Side-chain replacements in a minibinder against ribonuclease VapC

The target is the bacterial ribonuclease VapC, with this sequence: MKYLLDTNFCIALIEEREVPRQRLERALVEGSALYLSSLVLYELSYGIHKSRHPKTSRGRLDRYLHLFHEVLDFTSKDAEKAGEIRAKLEKAAKPIGPYDVLIAGQALARDMILVTANVREFERVPGLVYQDWERG

The starting minibinder has this sequence: SQRERIEKLTRNFDEVVSRILKFAAEQIENGGEDDAEYIAEKAARAIAFVLDSYLDVLEEILQ

Folding the sequences together gives this model.
């Protein structure tokens, strides 16, 4: 199984929330590959530099980064898929956030399962497979 | 088979533990502001969490 982690899930890991951590660890021992988008890394870096304790937050992020299979660049193929999805959603009058469409496009282009608690947004995306790892 | 599932689970566990220990060794070698005892304690706690997940999955396989 190949999983792409969204920003909010990674924040839950940095905050050391038990259920998200347990679910991630179970995925690891089951042999799943965990991926981080460079777009998510951008958002995490922004949040860390604005936080009250940036060094502590970075240390927590680093502990998880070494468990991830890869940090993915956002490529032209990811962008092409995201543009296609955005156009489809707008035609259906079901737009999602502009950042969310980029992540959904990457998950689709890479044949990955998106890990997100934002089910209401991502359920609109045709063909996207997603799981909520914050419900246990 | 049940044996093949257990063997794969064990290899996955070993790989995760190896990554935790490799990161801890790199942190100790680089020094930084954390001392080696603190780094080792964090690694041990991470391994304990992964072990709990390993045992949960193992129990499910054995059922």
């Amino acid at each position: 199984m190949k999983y792409l982690l969204d920003t909010n899930f990674c924040i839950a890991l940095i905050e050391e929330r038990e259920v998200p951590r347990q679910r991630l660890e179970r995925a690891l021992v089951e042999g799943s590959a965990l991926y981080l988008s460079s777009l998510v890394l951008y958002e995490l870096s922004y949040g860390i530099h604005k936080s009250r304790h940036p060094k502590t937050s970075r240390g927590r992020l680093d502990r998880y980064l070494h468990l991830f299979h890869e940090v993915l660049d956002f490529t032209s193929k990811d962008a092409e898929k995201a543009g296609e999805i955005r156009a489809k959603l707008e035609k259906a009058a079901k737009p999602i956030g502009p950042y969310d469409v980029l992540i959904a496009g990457q998950a689709l282009a890479r044949d990955m399962i998106l890990v997100t608690a934002n089910v209401r947004e991502f359920e609109r995306v045709p063909g996207l497979v997603y799981q909520d790892w914050e419900r246990g | 088979s049940q044996r093949e599932r257990i063997e794969k689970l064990t290899r996955n566990f070993d790989e995760v533990v190896s990554r935790i220990l490799k990161f801890a060794a790199e942190q100790i070698e680089n020094g930084g502001e954390d001392d080696a005892e603190y780094i080792a304690e964090k690694a041990a706690r991470a391994i304990a969490f992964v072990l709990d997940s390993y045992l949960d999955v193992l129990e499910e396989i054995l059922q």

All structures and outcomes here are computed predictions, and none has been tested by experiment.

The first design combines F23Y, R45E and S53G, and the predicted change in binding is an increase. The binder shifts on the target. In helix 1, F23 lies against target D62, R63 and H66, whereas Y23 rests on L65 and H66. In helix 2, E45 reaches target R63 where R45 makes no lasting contact, plausibly helped by the reversed charge, while G53 gives up most of the serine's contact with target E25. Binder Y38 gains a hydrogen bond to target D62, and binder E33 loses its salt bridge to target K55. No replacement can be credited alone, and all three enter the running best.

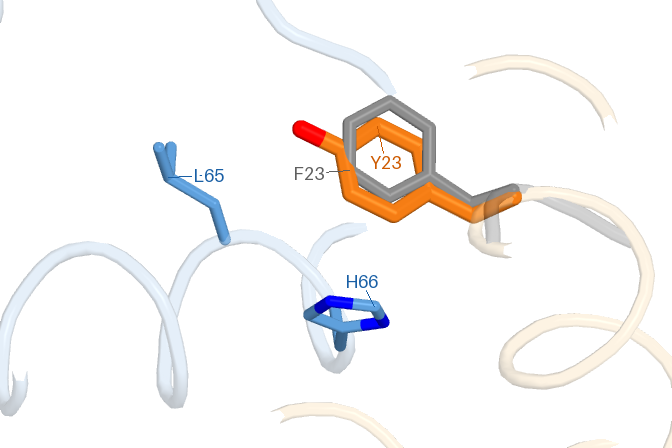
F23Y beside target L65 and H66, with the old binder laid onto the new pose, the old side chain gray, the new one orange and target residues blue. In every panel, a dashed line is a polar contact in that particular model; a bond that most other predictions lack is treated as absent in the text.

Modeling suggests that, upon L9P, N12F, K42G and A46L, the binder loses much of its affinity. No reliable complex emerges. In the running best, L9 and N12 sit against target V29, K42 against target G59, D62 and R63, and A46 against target H66 and L67. Proline and glycine may weaken the helices, and leucine may crowd the alanine's site.

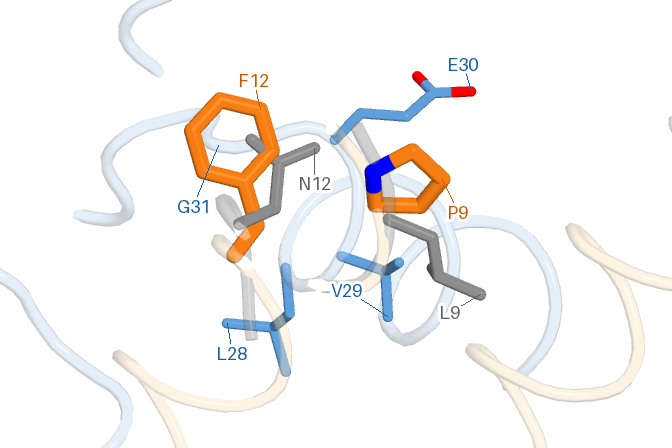
N12F and L9P near target L28, V29, E30 and G31.

With Y38E in place, the target is predicted to be engaged less well than by the running best. The tyrosine touches target D62 and hydrogen-bonds to it. Glutamate makes no stable contact, and binder K42 also leaves D62. A carboxylate cannot normally donate that bond, and probably repels the aspartate.

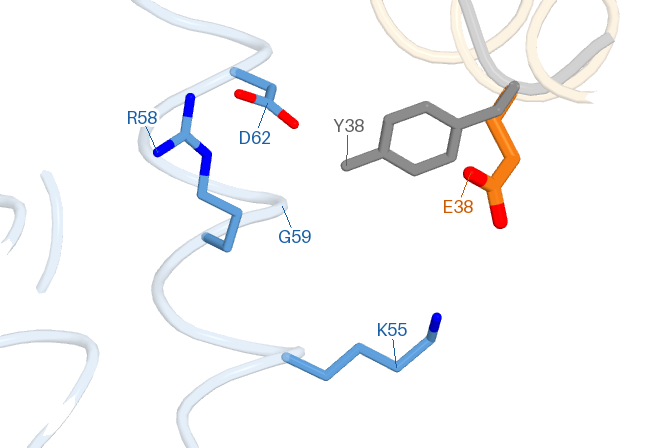
Y38E with target K55, R58, G59 and D62.

For D34N, computed binding is essentially unchanged. D34, in helix 2, lies near the like charge of target D62. Asparagine removes that pairing but forms no lasting contact, suggesting that the repulsion costs little. The replacement is not kept.

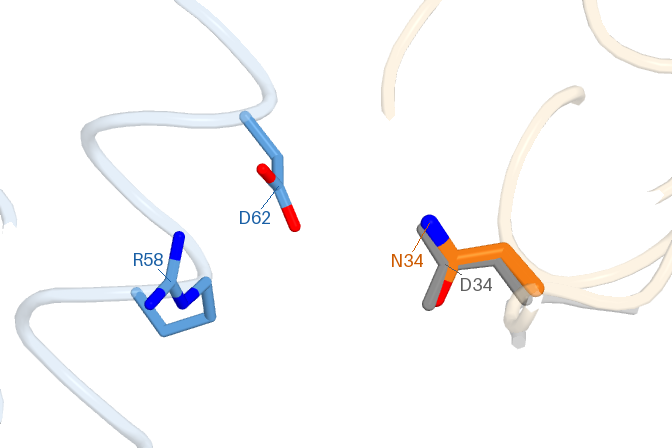
D34N near target R58 and D62.

Upon Y23V, E45Y and V50Y, the modeled affinity falls sharply, and the binder finds no dependable placement. Valine may be too short to reach target L65 and H66, and Y45 removes the negative charge beside target R63. V50 only grazes target L28, V29 and L67, but tyrosine may overfill that space.

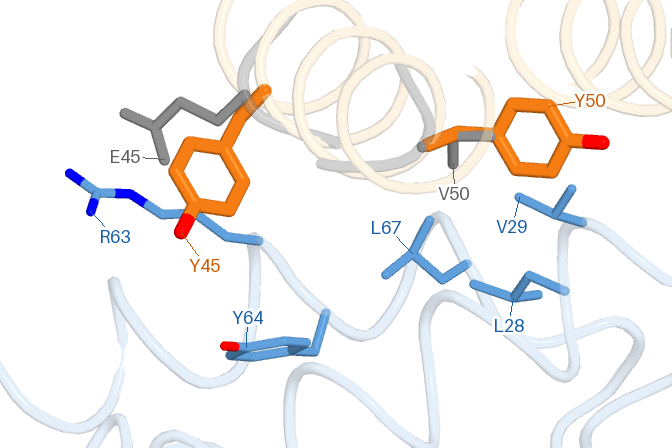
V50Y and E45Y with target L28, V29, R63, Y64 and L67.

With I20V, D34Q, Y38R and D56T in place, the target is expected to be held about as well as by the running best, which stays unchanged. R38 trades the tyrosine's hydrogen bond for a salt bridge to target D62. The shorter V20 keeps target H66 but loses L67, while Q34 and T56 remove negative charges near target D62 and E25, respectively. Gains and losses may cancel, but arginine appears tolerable at position 38.

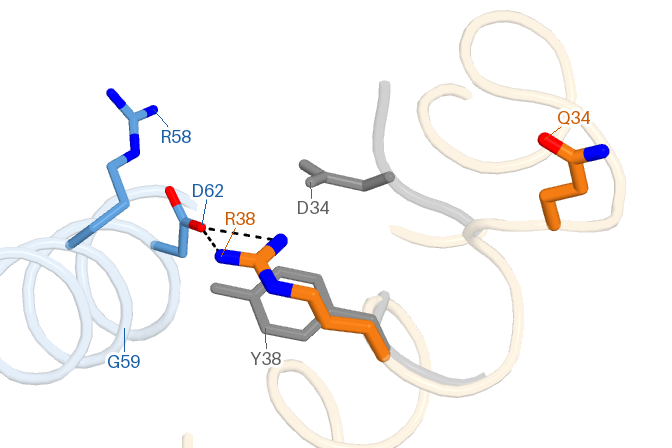
Y38R and D34Q with target R58, G59 and D62.

The predicted effect of Y38F is a decrease in binding. Phenylalanine still rests on target D62 but lacks the hydroxyl that bonds to it. Together with the glutamate and arginine variants, this suggests that position 38 needs a hydrogen-bond donor.

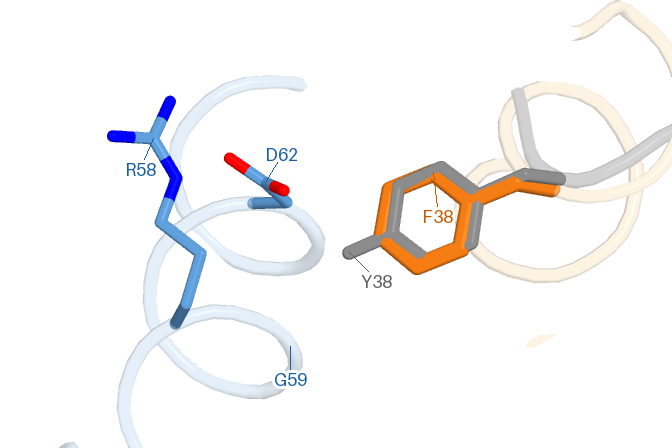
Y38F beside target R58, G59 and D62.

Modeling indicates that I20L, A43L and E45R together cost the binder much of its affinity. L20 retains the isoleucine's contacts with target H66 and L67, while L43 loses the alanine's faint touch on H66. R45 sets a positive charge against target R63, and binder Y38 parts from target D62. Repulsion is a plausible contributor, though it is not tested alone.

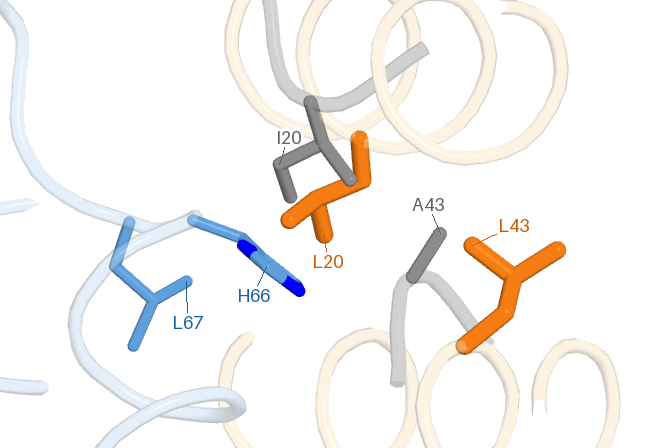
I20L and A43L near target H66 and L67.

With A24H, E45D and E60Y in place, predicted engagement is far poorer than for the running best, and no trustworthy arrangement is found. Histidine adds bulk where A24 skims target H66, and aspartate shortens the reach toward target R63. Tyrosine cannot replace the salt bridge between binder E60 and target R26. Any of these could be responsible.

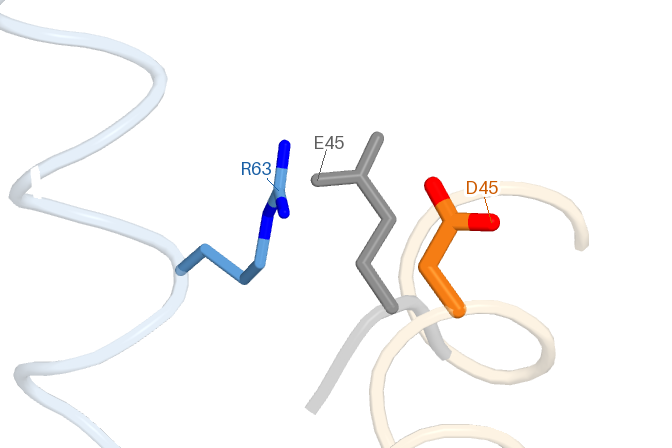
E45D beside target R63.

For N12Y, the computed change in binding is a decrease. N12, in helix 1, touches target V29 and G31 and hydrogen-bonds to the backbone of V29. Tyrosine keeps both neighbors and adds target E30, but loses the bond. The wider contact apparently does not repay that loss.

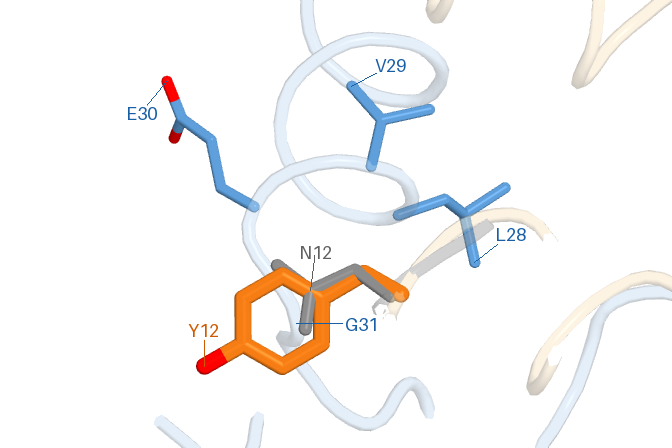
N12Y with target L28, V29, E30 and G31.

Upon F49W, D56S and E60H, the binder is modeled to lose a great deal of affinity. F49, in helix 2, lies among target R21, L24, E25, L28, Y64 and L67. Tryptophan gains R63 but loses the leucines, perhaps because it is too large to settle there. S56 removes a like charge near target E25, and H60 gives up the salt bridge to target R26. A new salt bridge between binder E45 and target R63 does not compensate.

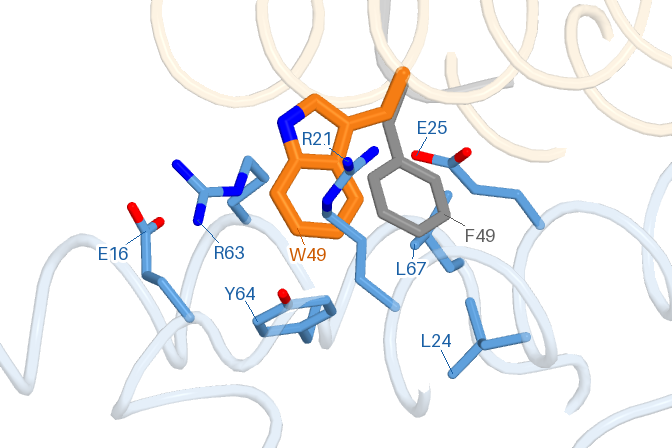
F49W among target R21, L24, E25, R63, Y64 and L67.

With A46V in place, the target is predicted to be engaged far worse than by the running best. Valine keeps the alanine's contacts with target H66 and L67 and adds R63, but binder F49 loses target Y64 and binder V57 loses target V29. The branched side chain probably props helix 2 away from the surface, and it also suits a helix less well.

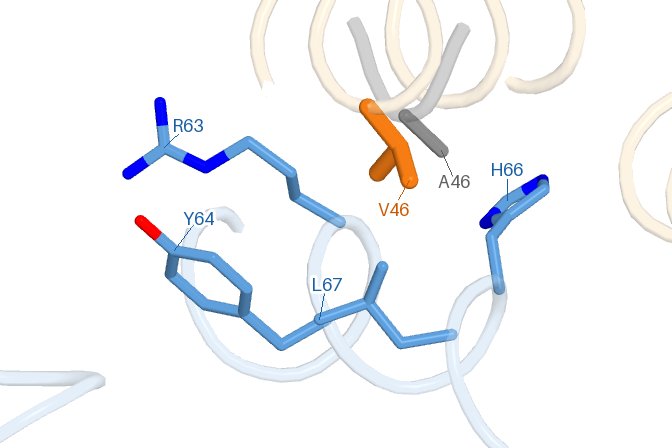
A46V with target R63, Y64, H66 and L67.

F49L brings a predicted increase in binding and joins the running best. Leucine keeps target R21, E25 and Y64, gives up L24, L28 and L67, and gains R63, while binder E45 forms a salt bridge to R63. The contacts alone do not explain the gain, since the tryptophan design shows much the same pattern. A smaller nonpolar side chain may simply fit more comfortably.

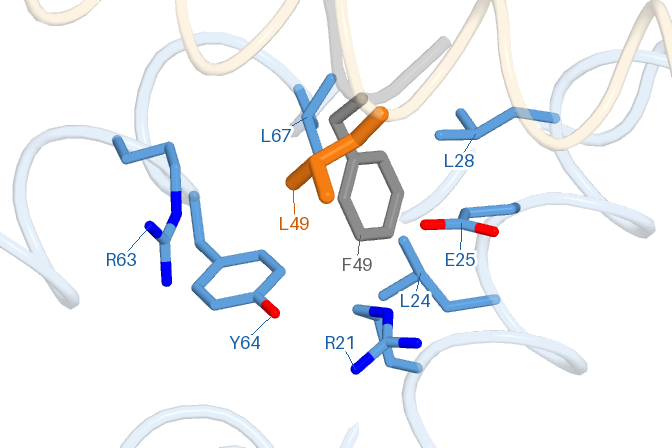
F49L among target R21, L24, E25, L28, R63, Y64 and L67.

Modeling suggests that, upon S18A, the binder retains its affinity. Neither side chain makes lasting contact with the target from this site in helix 1, and the running best keeps its serine.

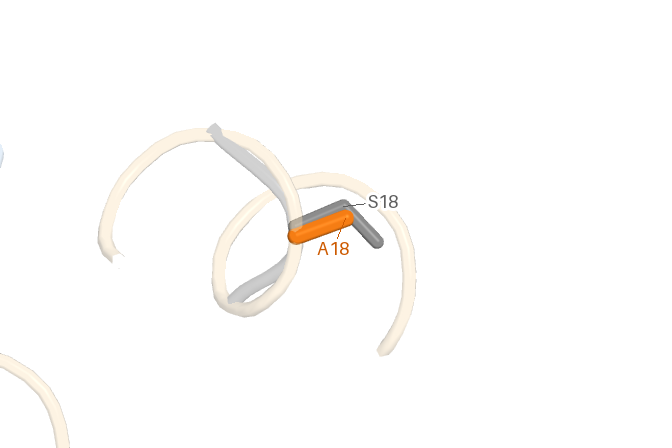
S18A, with no target residue close enough to be drawn.

With Y54Q in place, the target is expected to be bound less well than by the running best. Both side chains only brush target V29, so direct contact explains little. Binder N12 no longer rests against V29, hinting that the tyrosine supports nearby parts of the interface.

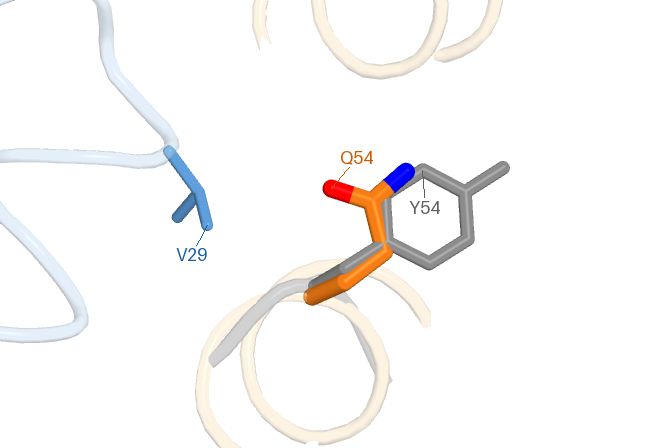
Y54Q near target V29.

For L9P, N12Q, K42M and L49Y, computed binding drops steeply. P9 loses target V29, and Q12 loses both its contact with V29 and the backbone hydrogen bond. M42 preserves the lysine's contacts but not its charge. Y49 regains target L24, L28 and L67 and hydrogen-bonds to the backbone of target R21 and E25, yet the salt bridge from binder E45 disappears. Richer contact at one site evidently does not rescue this combination.

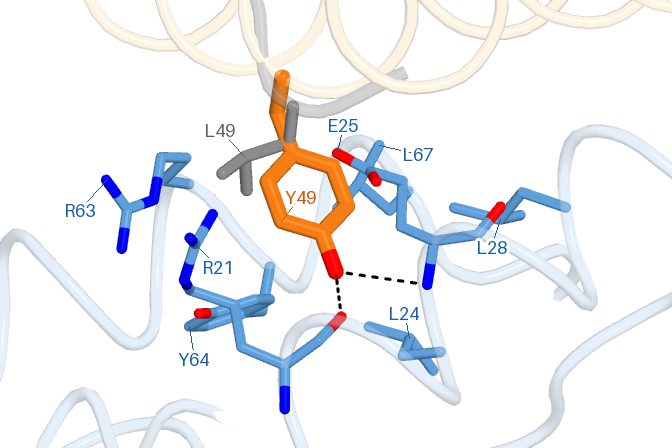
L49Y among target R21, L24, E25, L28, R63, Y64 and L67.

Upon K42R, A46G, L49R and Y54Q, modeled affinity is greatly reduced, with no credible binding geometry. Y54Q is already unfavorable alone. In addition, glycine removes the methyl group facing target H66 and L67, and R49 brings a positive charge toward target R21 and R63. The effect of K42R cannot be separated from these.

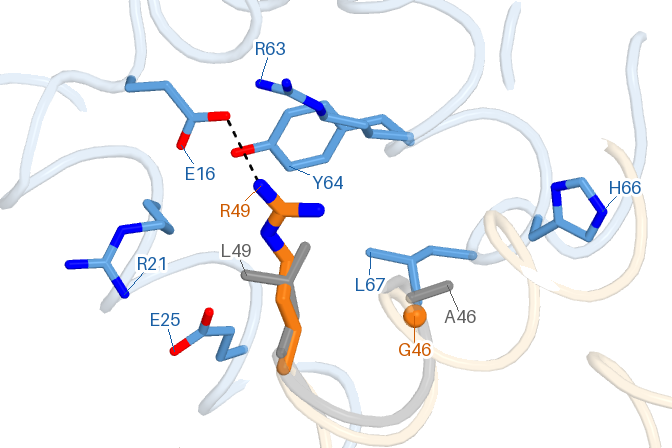
L49R and A46G with target R21, E25, R63, Y64, H66 and L67.

With Y23F, Y38F, L49R and E60R in place, predicted engagement is much weaker than for the running best. F23 loses target L65, and F38 loses the hydrogen bond to target D62. R49 forms a salt bridge with target E16 but sits near the like charges of target R21 and R63. R60 turns an attraction to target R26 into a likely repulsion.

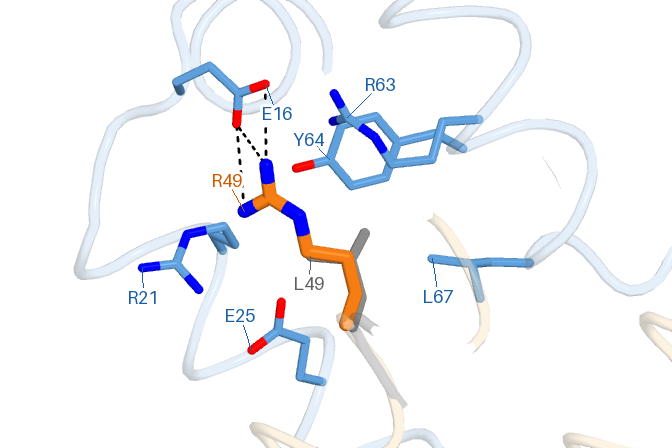
L49R with target E16, R21, E25, R63, Y64 and L67.

For T10N, D35T, I39Y and V50L, the predicted change in binding is an increase, and all four enter the running best. Positions 10 and 35 make no lasting target contact before or after. Y39 settles against target H66, which isoleucine scarcely reaches, and L50 fills in against target L28 and V29. Binder K42 gains target H66, and binder L49 regains target L67. Closer packing is a likely cause, though no replacement is isolated.

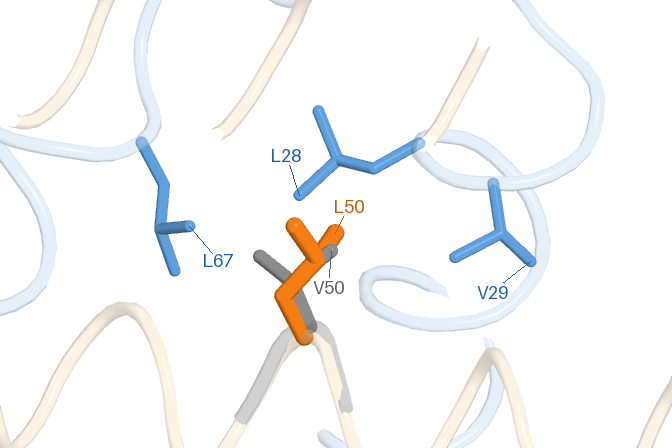
V50L with target L28, V29 and L67.

The best design overall carries T10N, F23Y, D35T, I39Y, R45E, F49L, V50L and S53G. Its interface is modeled with confidence, and it is predicted to bind far better than the starting minibinder. Its sequence is: SQRERIEKLNRNFDEVVSRILKYAAEQIENGGEDTAEYYAEKAAEAIALLLDGYLDVLEEILQ

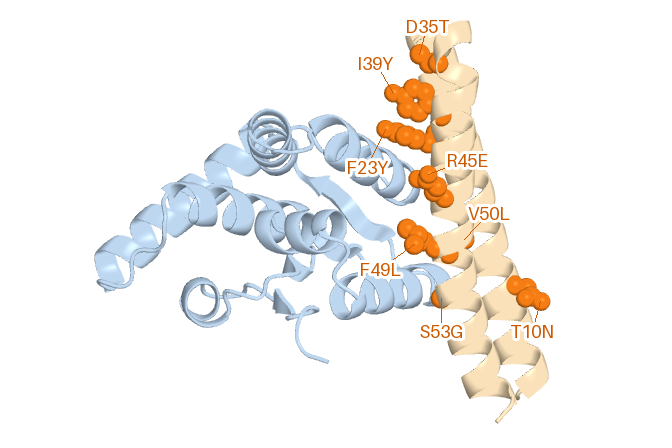
The final complex, with the target pale blue, the binder pale orange and side chains that differ from the start as orange spheres.

For this target, the predictions favor a close fit combined with well-placed polar groups. Single replacements give the firmest guidance: asparagine at binder position 12 for the backbone of target V29, a donor such as tyrosine at 38 for target D62, a small alanine at 46 against target L67, leucine at 49 between target R21 and Y64, and tyrosine at 54. Combined replacements suggest, less firmly, leucines at 9 and 50 around target V29, tyrosines at 23 and 39 against target H66, and glutamates at 45 and 60 opposite target R63 and R26. The predictions disfavor added bulk at 46 and the loss of the hydrogen bonds from 12 and 38. Proline at 9, tryptophan or tyrosine at 49, and arginines facing the target's own arginines are probably also best avoided.